Mutating a minibinder against a Fic family protein

The target is a Fic family protein from Cryobacterium: MADGLNLDAVLTMHRALLEKSNPLIVGRWRNEQVWIGGDSISPHNASFIPPHQDRVPEFMDDVMKFVRRSDLPVIAQVAIAHAQFETIHPFPDGNGRTGRALVQGMLRAGGVTKNVTVPVSAGLLGDTKGYFNALNAYRNGDVRPIIETMAEAAFAAVTNGRRLEKEITSITAGWDATVQARSSMPASCLSRQQADAIATGRRQNY

The starting minibinder is: MKFFFGLNLGELADFFLFYFKKMKKEIEKEVEKSGRKDLEAISKALDKVKEKYKDDPFFRIIAKVAENELVNELLKQ

Predicted complex (target, then binder):
């Protein structure tokens, strides 16, 4: 997928997501101006006005050049690329779903989702207010909230899988344990900052 | 506004990478001191480094990114 992450891949994702529901807009960038927030009829109270449609191809080319870098930490690269994609808003509709599909494609190419059960991109919608606030912060010049949101979603996806694996291993090892290993040690818990909301907390101290 | 963070993501990336490398190295040193290479060791190492930089939110975000990188490396096997 990393080899296939290019402008055509983005257009293909959009088509796959919207071809049945909105076949007239798939497969190409928007050819008209759009706005985010405010009144659906006019841009007067819009919270953000994306670039003019004539600039979309140029900005999308820059995004894909950025996506192809191999020297960046994957989660930060994914967060920035996602926020920039949503800021460009290259389609008349389906930008959110397409942008989250791109997140998943980048994470898979970077090897992050190989061993996770729940897509990291789905975790972004677990706090939609926080997610939208992070995108708005990016548009106002602050990259930190979207990086934090993405890192937390990725960590939650990983730690849920690891916690389940440890619980299964502990159960299967319980009978094989001789008299020495009966003490329950599910206290190998995650950090309180990133994992407490996922688990029942820090198993009452390590 | 420097719309889209300067219109050139490459410059943003280079600035971020400089600070990321420093923070990741600090976390790795703490993990090495623990003698373990599991998620708990990474989490504890992060807590120590984060306390050192607790008044600088920019470094905290970098530390979270470094944690994810280390966790991903752990799971690639």
């Amino acid at each position: 997928m990393a080899d296939g992450l290019n402008l055509d891949a983005v257009l293909t994702m959009h088509r796959a997501l919207l071809e049945k529901s909105n076949p007239l807009i798939v497969g190409r960038w928007r050819n008209e101006q759009v706005w985010i927030g405010g009144d659906s009829i006019s841009p007067h109270n819009a919270s953000f006005i994306p670039p003019h449609q004539d600039r979309v191809p140029e900005f999308m080319d820059d995004v894909m050049k950025f996506v192809r870098r191999s020297d960046l930490p994957v989660i930060a690269q994914v967060a920035i690329a996602h926020a920039q994609f949503e800021t460009i808003h290259p389609f008349p509709d389906g930008n959110g779903r397409t942008g989250r599909a791109l997140v998943q494609g980048m994470l898979r190419a970077g090897g992050v989702t190989k061993n996770v059960t729940v897509p990291v991109s789905a975790g972004l919608l677990g706090d939609t207010k926080g997610y939208f606030n992070a995108l708005n912060a990016y548009r106002n010049g602050d990259v930190r909230p979207i990086i934090e949101t993405m890192a937390e979603a990725a960590f939650a996806a990983v730690t849920n899988g690891r916690r389940l694996e440890k619980e299964i291993t502990s159960i299967t090892a319980g009978w094989d344990a001789t008299v020495q290993a009966r003490s329950s040690m599910p206290a190998s818990c995650l950090s309180r900052q990133q994992a407490d909301a996922i688990a029942t907390g820090r198993r009452q101290n390590y | 506004m420097k719309f889209f963070f300067g219109l050139n993501l490459g410059e943003l990336a280079d600035f971020f990478l400089f600070y990321f490398k420093k923070m990741k190295k600090e976390i790795e040193k703490e993990v090495e001191k623990s003698g373990r290479k599991d998620l708990e060791a990474i989490s504890k190492a992060l807590d120590k480094v984060k306390e050192k930089y607790k008044d600088d939110p920019f470094f905290r975000i970098i530390a979270k990114v470094a944690e994810n990188e280390l966790v991903n490396e752990l799971l690639k096997q």

Every structure and binding outcome here comes from a predictive model, and none has been measured.

Q: What does F5->N do in the binder's opening loop?

A: It makes binding less likely, by the model, so the starting design stays. F5 rests against target Y138, whereas the asparagine variant cannot be placed reliably. A small polar amide is probably a poor substitute for an aromatic ring beside that tyrosine.

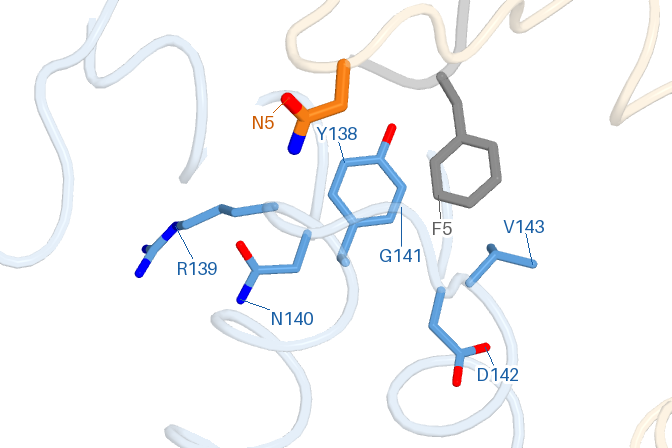
F5->N on the earlier pose near target Y138, with the old side chain gray, the new one orange and the target blue. Each close-up shows one of several predicted models, with close polar atoms joined by dashes; a bond that most other predictions lack is treated as absent in the text.

Q: How does A13->G fare in the binder's first helix?

A: The model finds it more likely to bind, and it is kept. Alanine presses against target F66, R69 and L72, which glycine only grazes. The binder shifts, its G10 backbone hydrogen-bonding to target R69 and its L9 reaching target V63, though some contacts with target P73 and E148 go. Removing the methyl group may let the helix settle more comfortably.

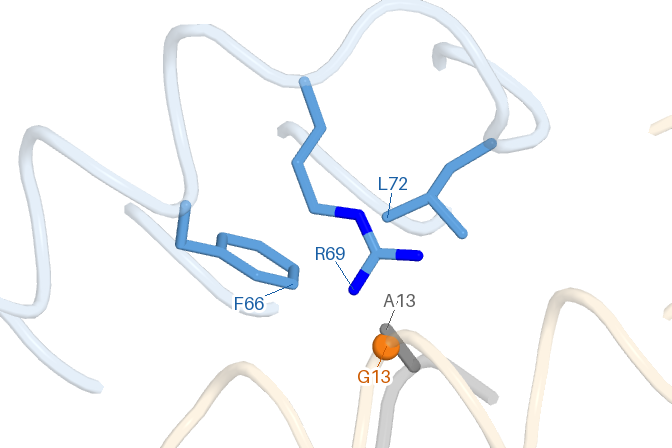
A13->G beside target F66, R69 and L72.

Q: What about F4->L, back in the opening loop?

A: Predicted binding becomes less likely, and F4 stays. The phenylalanine has no stable target contact at this stage and the variant has no dependable pose, so the contacts leave this unexplained.

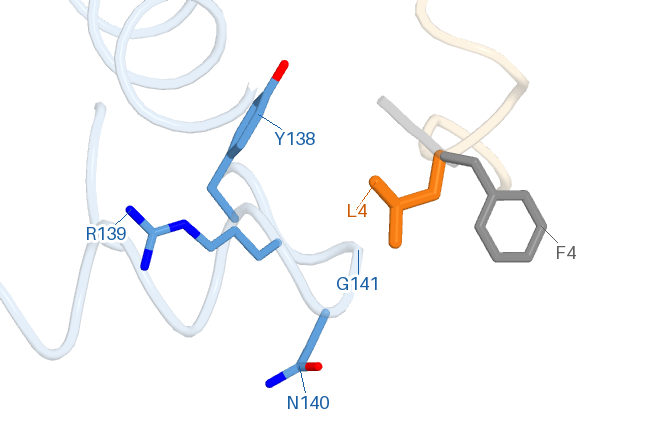
F4->L near target Y138 through G141.

Q: What follows from V65->A in the third helix?

A: This design is more likely to bind, by the model, and becomes the best design so far. Alanine keeps valine's contact with target I75, while a shift lets binder K64 regain a salt bridge to target E148 and lie against E148 and E152. The smaller side chain may give the helix room to approach those glutamates.

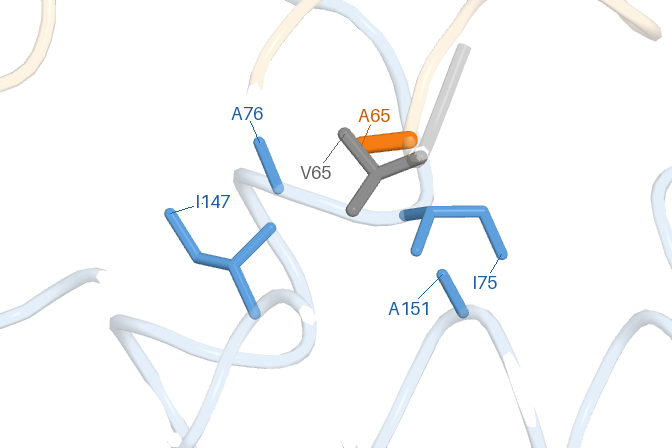
V65->A near target I75, A76, I147 and A151, with the old binder overlaid on the new pose.

Q: Suppose F4->L/L9->F/E11->R/N68->W come together?

A: Binding is far less likely in the prediction, and all are dropped. Binder L9, in the first helix, nestles among target V63, F66, I80 and Q84, while the other mutated residues make little or no contact. The variant finds no reliable placement. Phenylalanine may crowd the leucine's site, but this step cannot assign blame, and F4->L is already unfavorable alone.

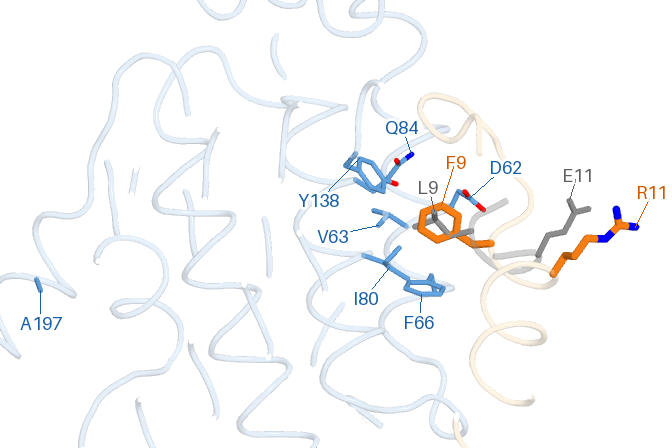
L9->F/E11->R with target residues including V63, F66, I80 and Q84.

Q: And L9->R/Q77->F, in the first helix and at the binder's tail?

A: The model rates the pair far less likely to bind, so neither is kept. Q77 has no lasting contact to lose, and the new pose is uncertain. Putting a charge into L9's largely hydrophobic site is the more plausible cause, though it is not tested separately.

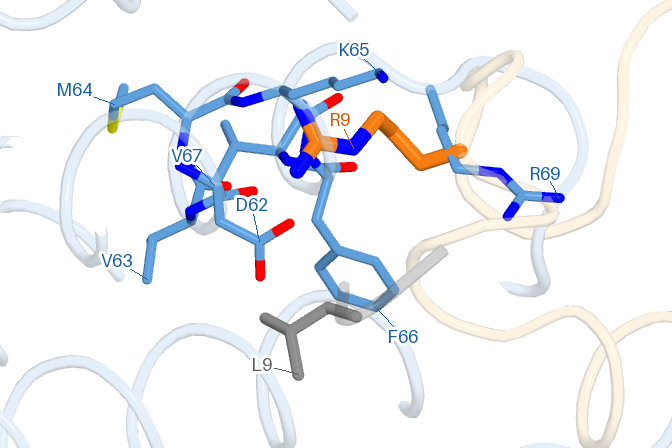
L9->R on the earlier pose near target D62, V63 and F66.

Q: Does I61->L, an exchange of isomers in the third helix, matter?

A: It lowers the modelled likelihood of binding and is set aside. Isoleucine touches target R144, I147 and E148, but leucine reaches only the first two. The pose moves, and binder K64 loses its salt bridge to E148. Branching seems to affect the fit in this particular design.

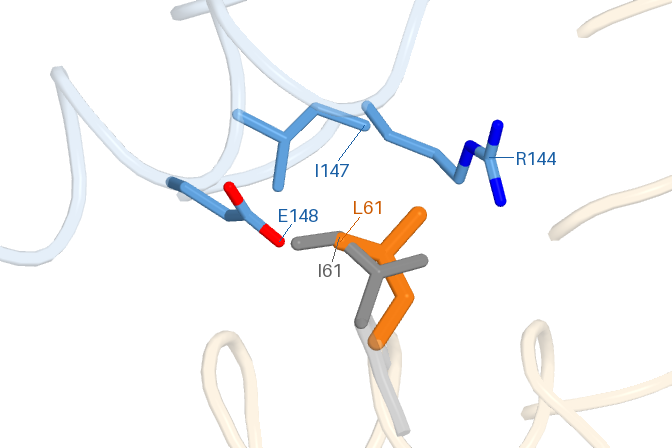
I61->L beside target R144, I147 and E148.

Q: What happens with K64->F/A65->T, further along that helix?

A: The variant is far less likely to bind, by the model, and is discarded. Lysine's salt bridges to target E148 and E152 give way to a phenylalanine contact with target F155. In the shifted pose, threonine only brushes target I75, P186 and S188. Lost charge pairing and added bulk at binder position 65 could both contribute.

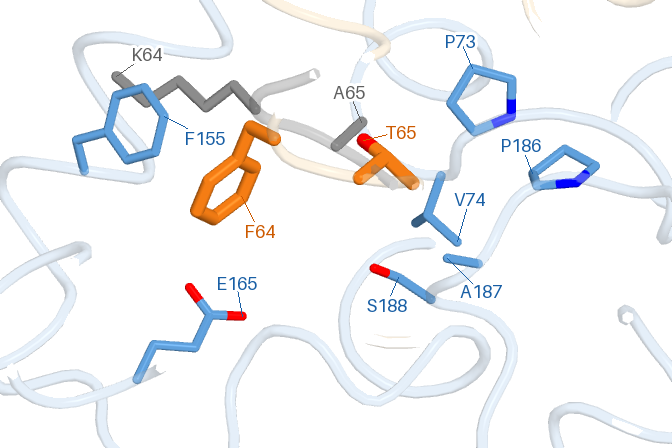
K64->F/A65->T near target F155, P186 and S188, with the old binder overlaid on the new pose.

Q: How about L7->F/L12->Y/E28->L/D38->F, in the first helix and its flanking loops?

A: Predicted binding becomes much less likely, and the set is dropped. Binder L7 lies against target E58 and F59, and binder L12 against target I80, while the two acidic residues have no steady partners. Aromatic rings may be too bulky for the leucine sites, but without a trustworthy pose or single mutations, that remains a guess.

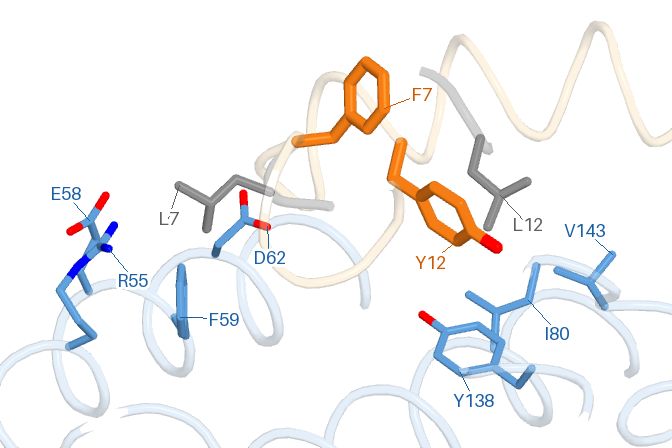
L7->F/L12->Y with target residues including E58, F59 and I80.

Q: What does L74->E do near the end of the third helix?

A: By the model, it leaves the design far less likely to bind, so L74 stays. This leucine has no consistent target contact, and the variant cannot be positioned with confidence. The interface offers no explanation, although an effect on the binder's own fold is possible.

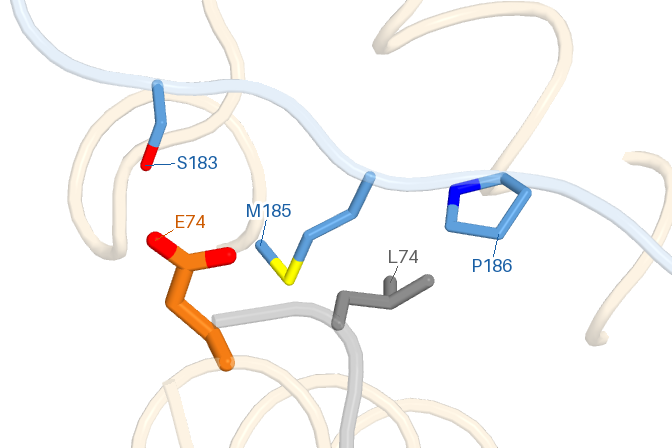
L74->E on the earlier pose near target S183, M185 and P186.

Q: What comes of F3->M in the opening loop?

A: The design is about as likely to bind as before, by the model, and F3 is retained. Phenylalanine has no regular partner, whereas methionine skims target Y138 and G141, and a shift brings binder F5 against both. Extra contacts need not improve a prediction.

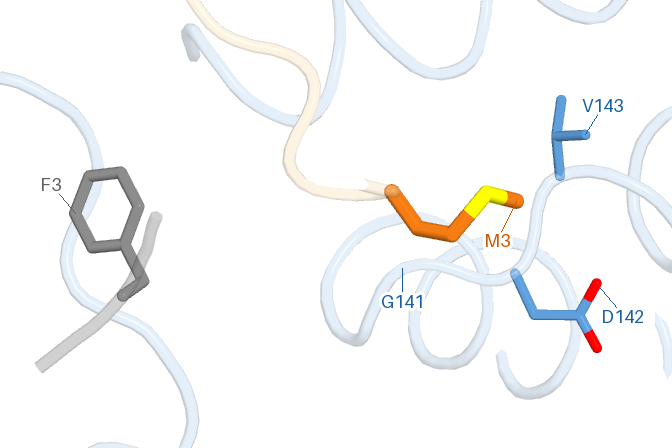
F3->M near target G141, D142 and V143, with the old binder overlaid on the new pose.

Q: Where does L17->A, in the first helix, lead?

A: The model judges binding more likely, and the mutation carries forward. Alanine still touches target D71. As the pose adjusts, binder F16, F20 and E69 gain contacts with target A76, L72 and V74, respectively, while binder A66 leaves target P73. A bulky hydrophobic group beside an aspartate may offer little, and trimming it seems to help other residues settle.

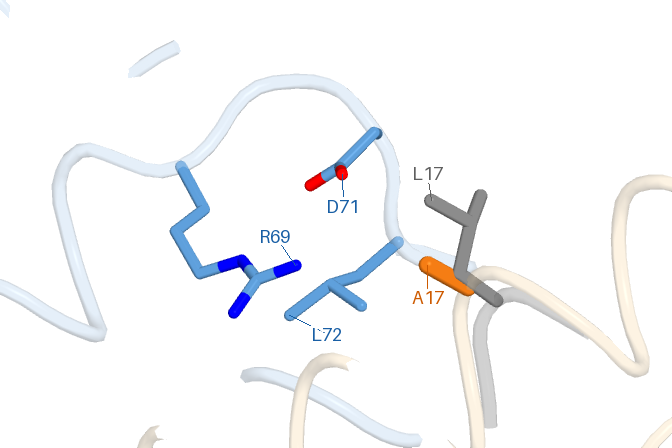
L17->A beside target R69, D71 and L72.

Q: What is the effect of E69->Y in the third helix?

A: Binding is predicted to be far less likely, and tyrosine is rejected. Glutamate lies against target V74 and hydrogen-bonds to its backbone, while tyrosine holds no stable contact. The binder moves, losing its F58 contact with target R144 and its K64 bridge to target E148. A rigid ring probably cannot present a polar group to that backbone in the same way.

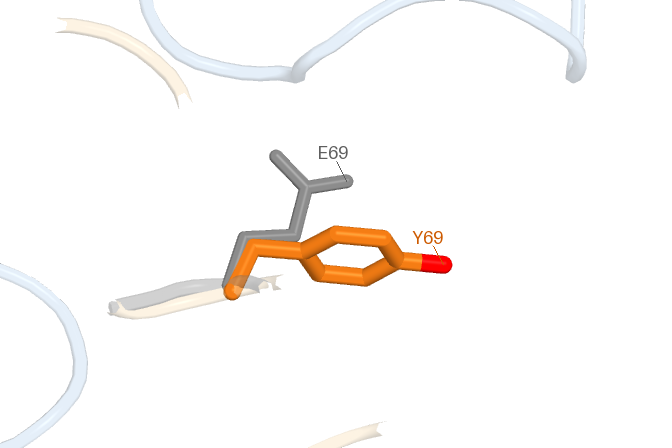
E69->Y with the old binder overlaid on the new pose and no target residue close enough to draw.

Q: And E69->D at the same position?

A: This variant is less likely to bind, by the model, so E69 stays. Aspartate preserves both interactions with target V74, yet binder F58 again loses target R144, and binder K64 its bridge to target E148. The shorter side chain may keep its hydrogen bond at some cost to the fit elsewhere.

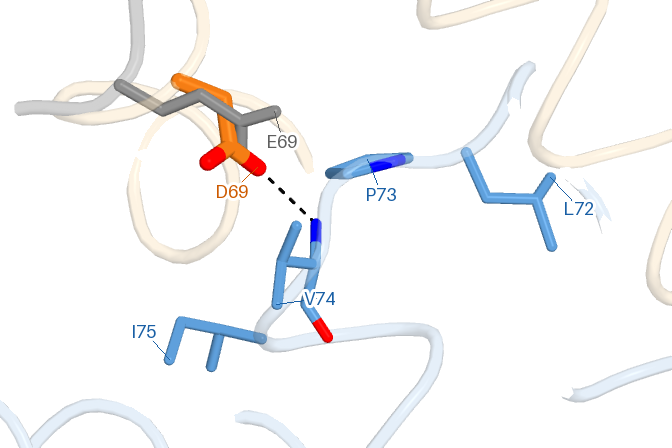
E69->D beside target L72, P73, V74 and I75.

Q: How does K2->L/F16->L, in the opening loop and first helix, turn out?

A: The pair raises the computed likelihood of binding and gives the best design so far. Either residue at binder position 2 only grazes target G141. F16 touches target A76, I80, V143 and I147, while L16 keeps just I80. These thinner contacts do not explain the gain, and neither mutation can be credited alone.

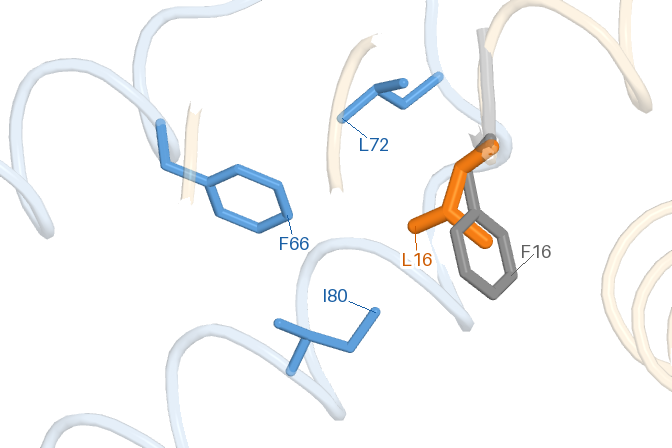
F16->L near target F66, L72 and I80, with the old binder overlaid on the new pose.

Q: What results from N8->R/L39->Y/I61->L/E69->Q?

A: The design is more likely to bind, by the model, and all four are kept. In the opening loop, N8 scarcely reaches target D62, whereas arginine lies along target F59 and D62 and forms a salt bridge with E58, despite the like charge of target R55 nearby. Binder position 39, in the second helix, has no steady contact either way.

In the third helix, L61 now keeps all of isoleucine's partners, and Q69 hydrogen-bonds to the backbones of target L72 and V74, plausibly because an amide can both donate and accept. Binder K64 loses its bridge to target E148, so that bridge appears dispensable. No single mutation earns the credit, and I61->L, unfavorable alone earlier, may simply be tolerated here.

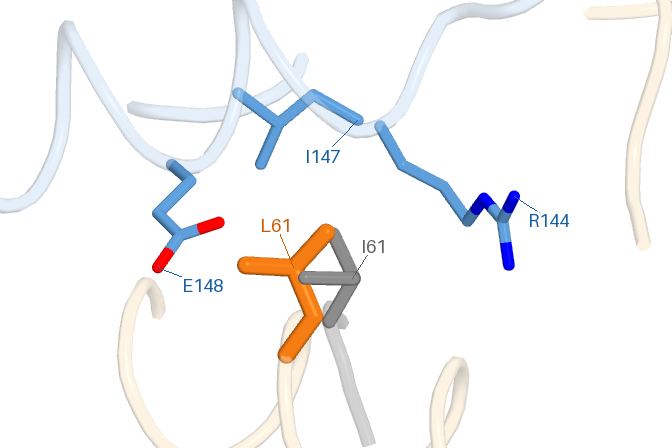
I61->L with target R144, I147 and E148.

The best design overall carries K2->L/N8->R/A13->G/F16->L/L17->A/L39->Y/I61->L/V65->A/E69->Q. By the model, it is far more likely to bind than the start, and its interface is predicted with confidence.

Its sequence is: MLFFFGLRLGELGDFLAFYFKKMKKEIEKEVEKSGRKDYEAISKALDKVKEKYKDDPFFRLIAKAAENQLVNELLKQ

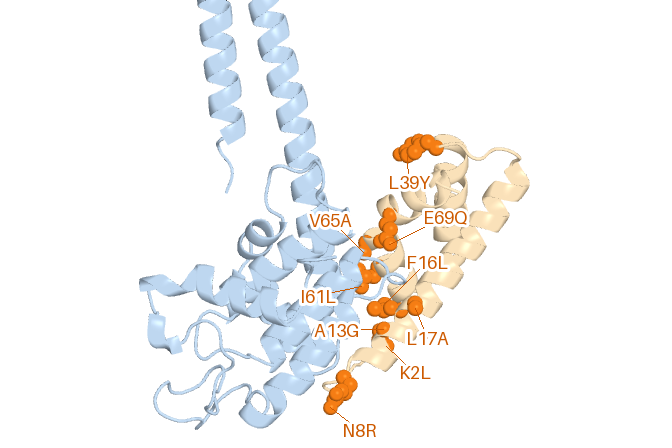
The final complex, with the target pale blue, the binder pale orange and side chains that differ from the start as orange spheres.

Against this target, the predictions favor a hydrophobic face with modestly sized side chains at its center. Binder L7, L9 and L12 cover target F59, F66 and I80, binder F20 meets target L72 and P73, and binder F58, L61 and I62 cover the patch around target R144 and I147. The opening loop lies along target Y138 and G141 through R144, and does better keeping its F4 and F5. The clearest gains come from small residues at binder positions 13, 17 and 65, each tested alone.

Around that face, the favored design pairs binder R8, D14 and K64 with the opposite charges of target E58, R69 and E152. At binder position 69, a long polar side chain, glutamate or glutamine, suits the target backbone near V74. The predictions disfavor tyrosine or aspartate there, glutamate at binder position 74, and combinations that put rings or charge at binder positions 7, 9 and 12 or trade away K64 while enlarging A65.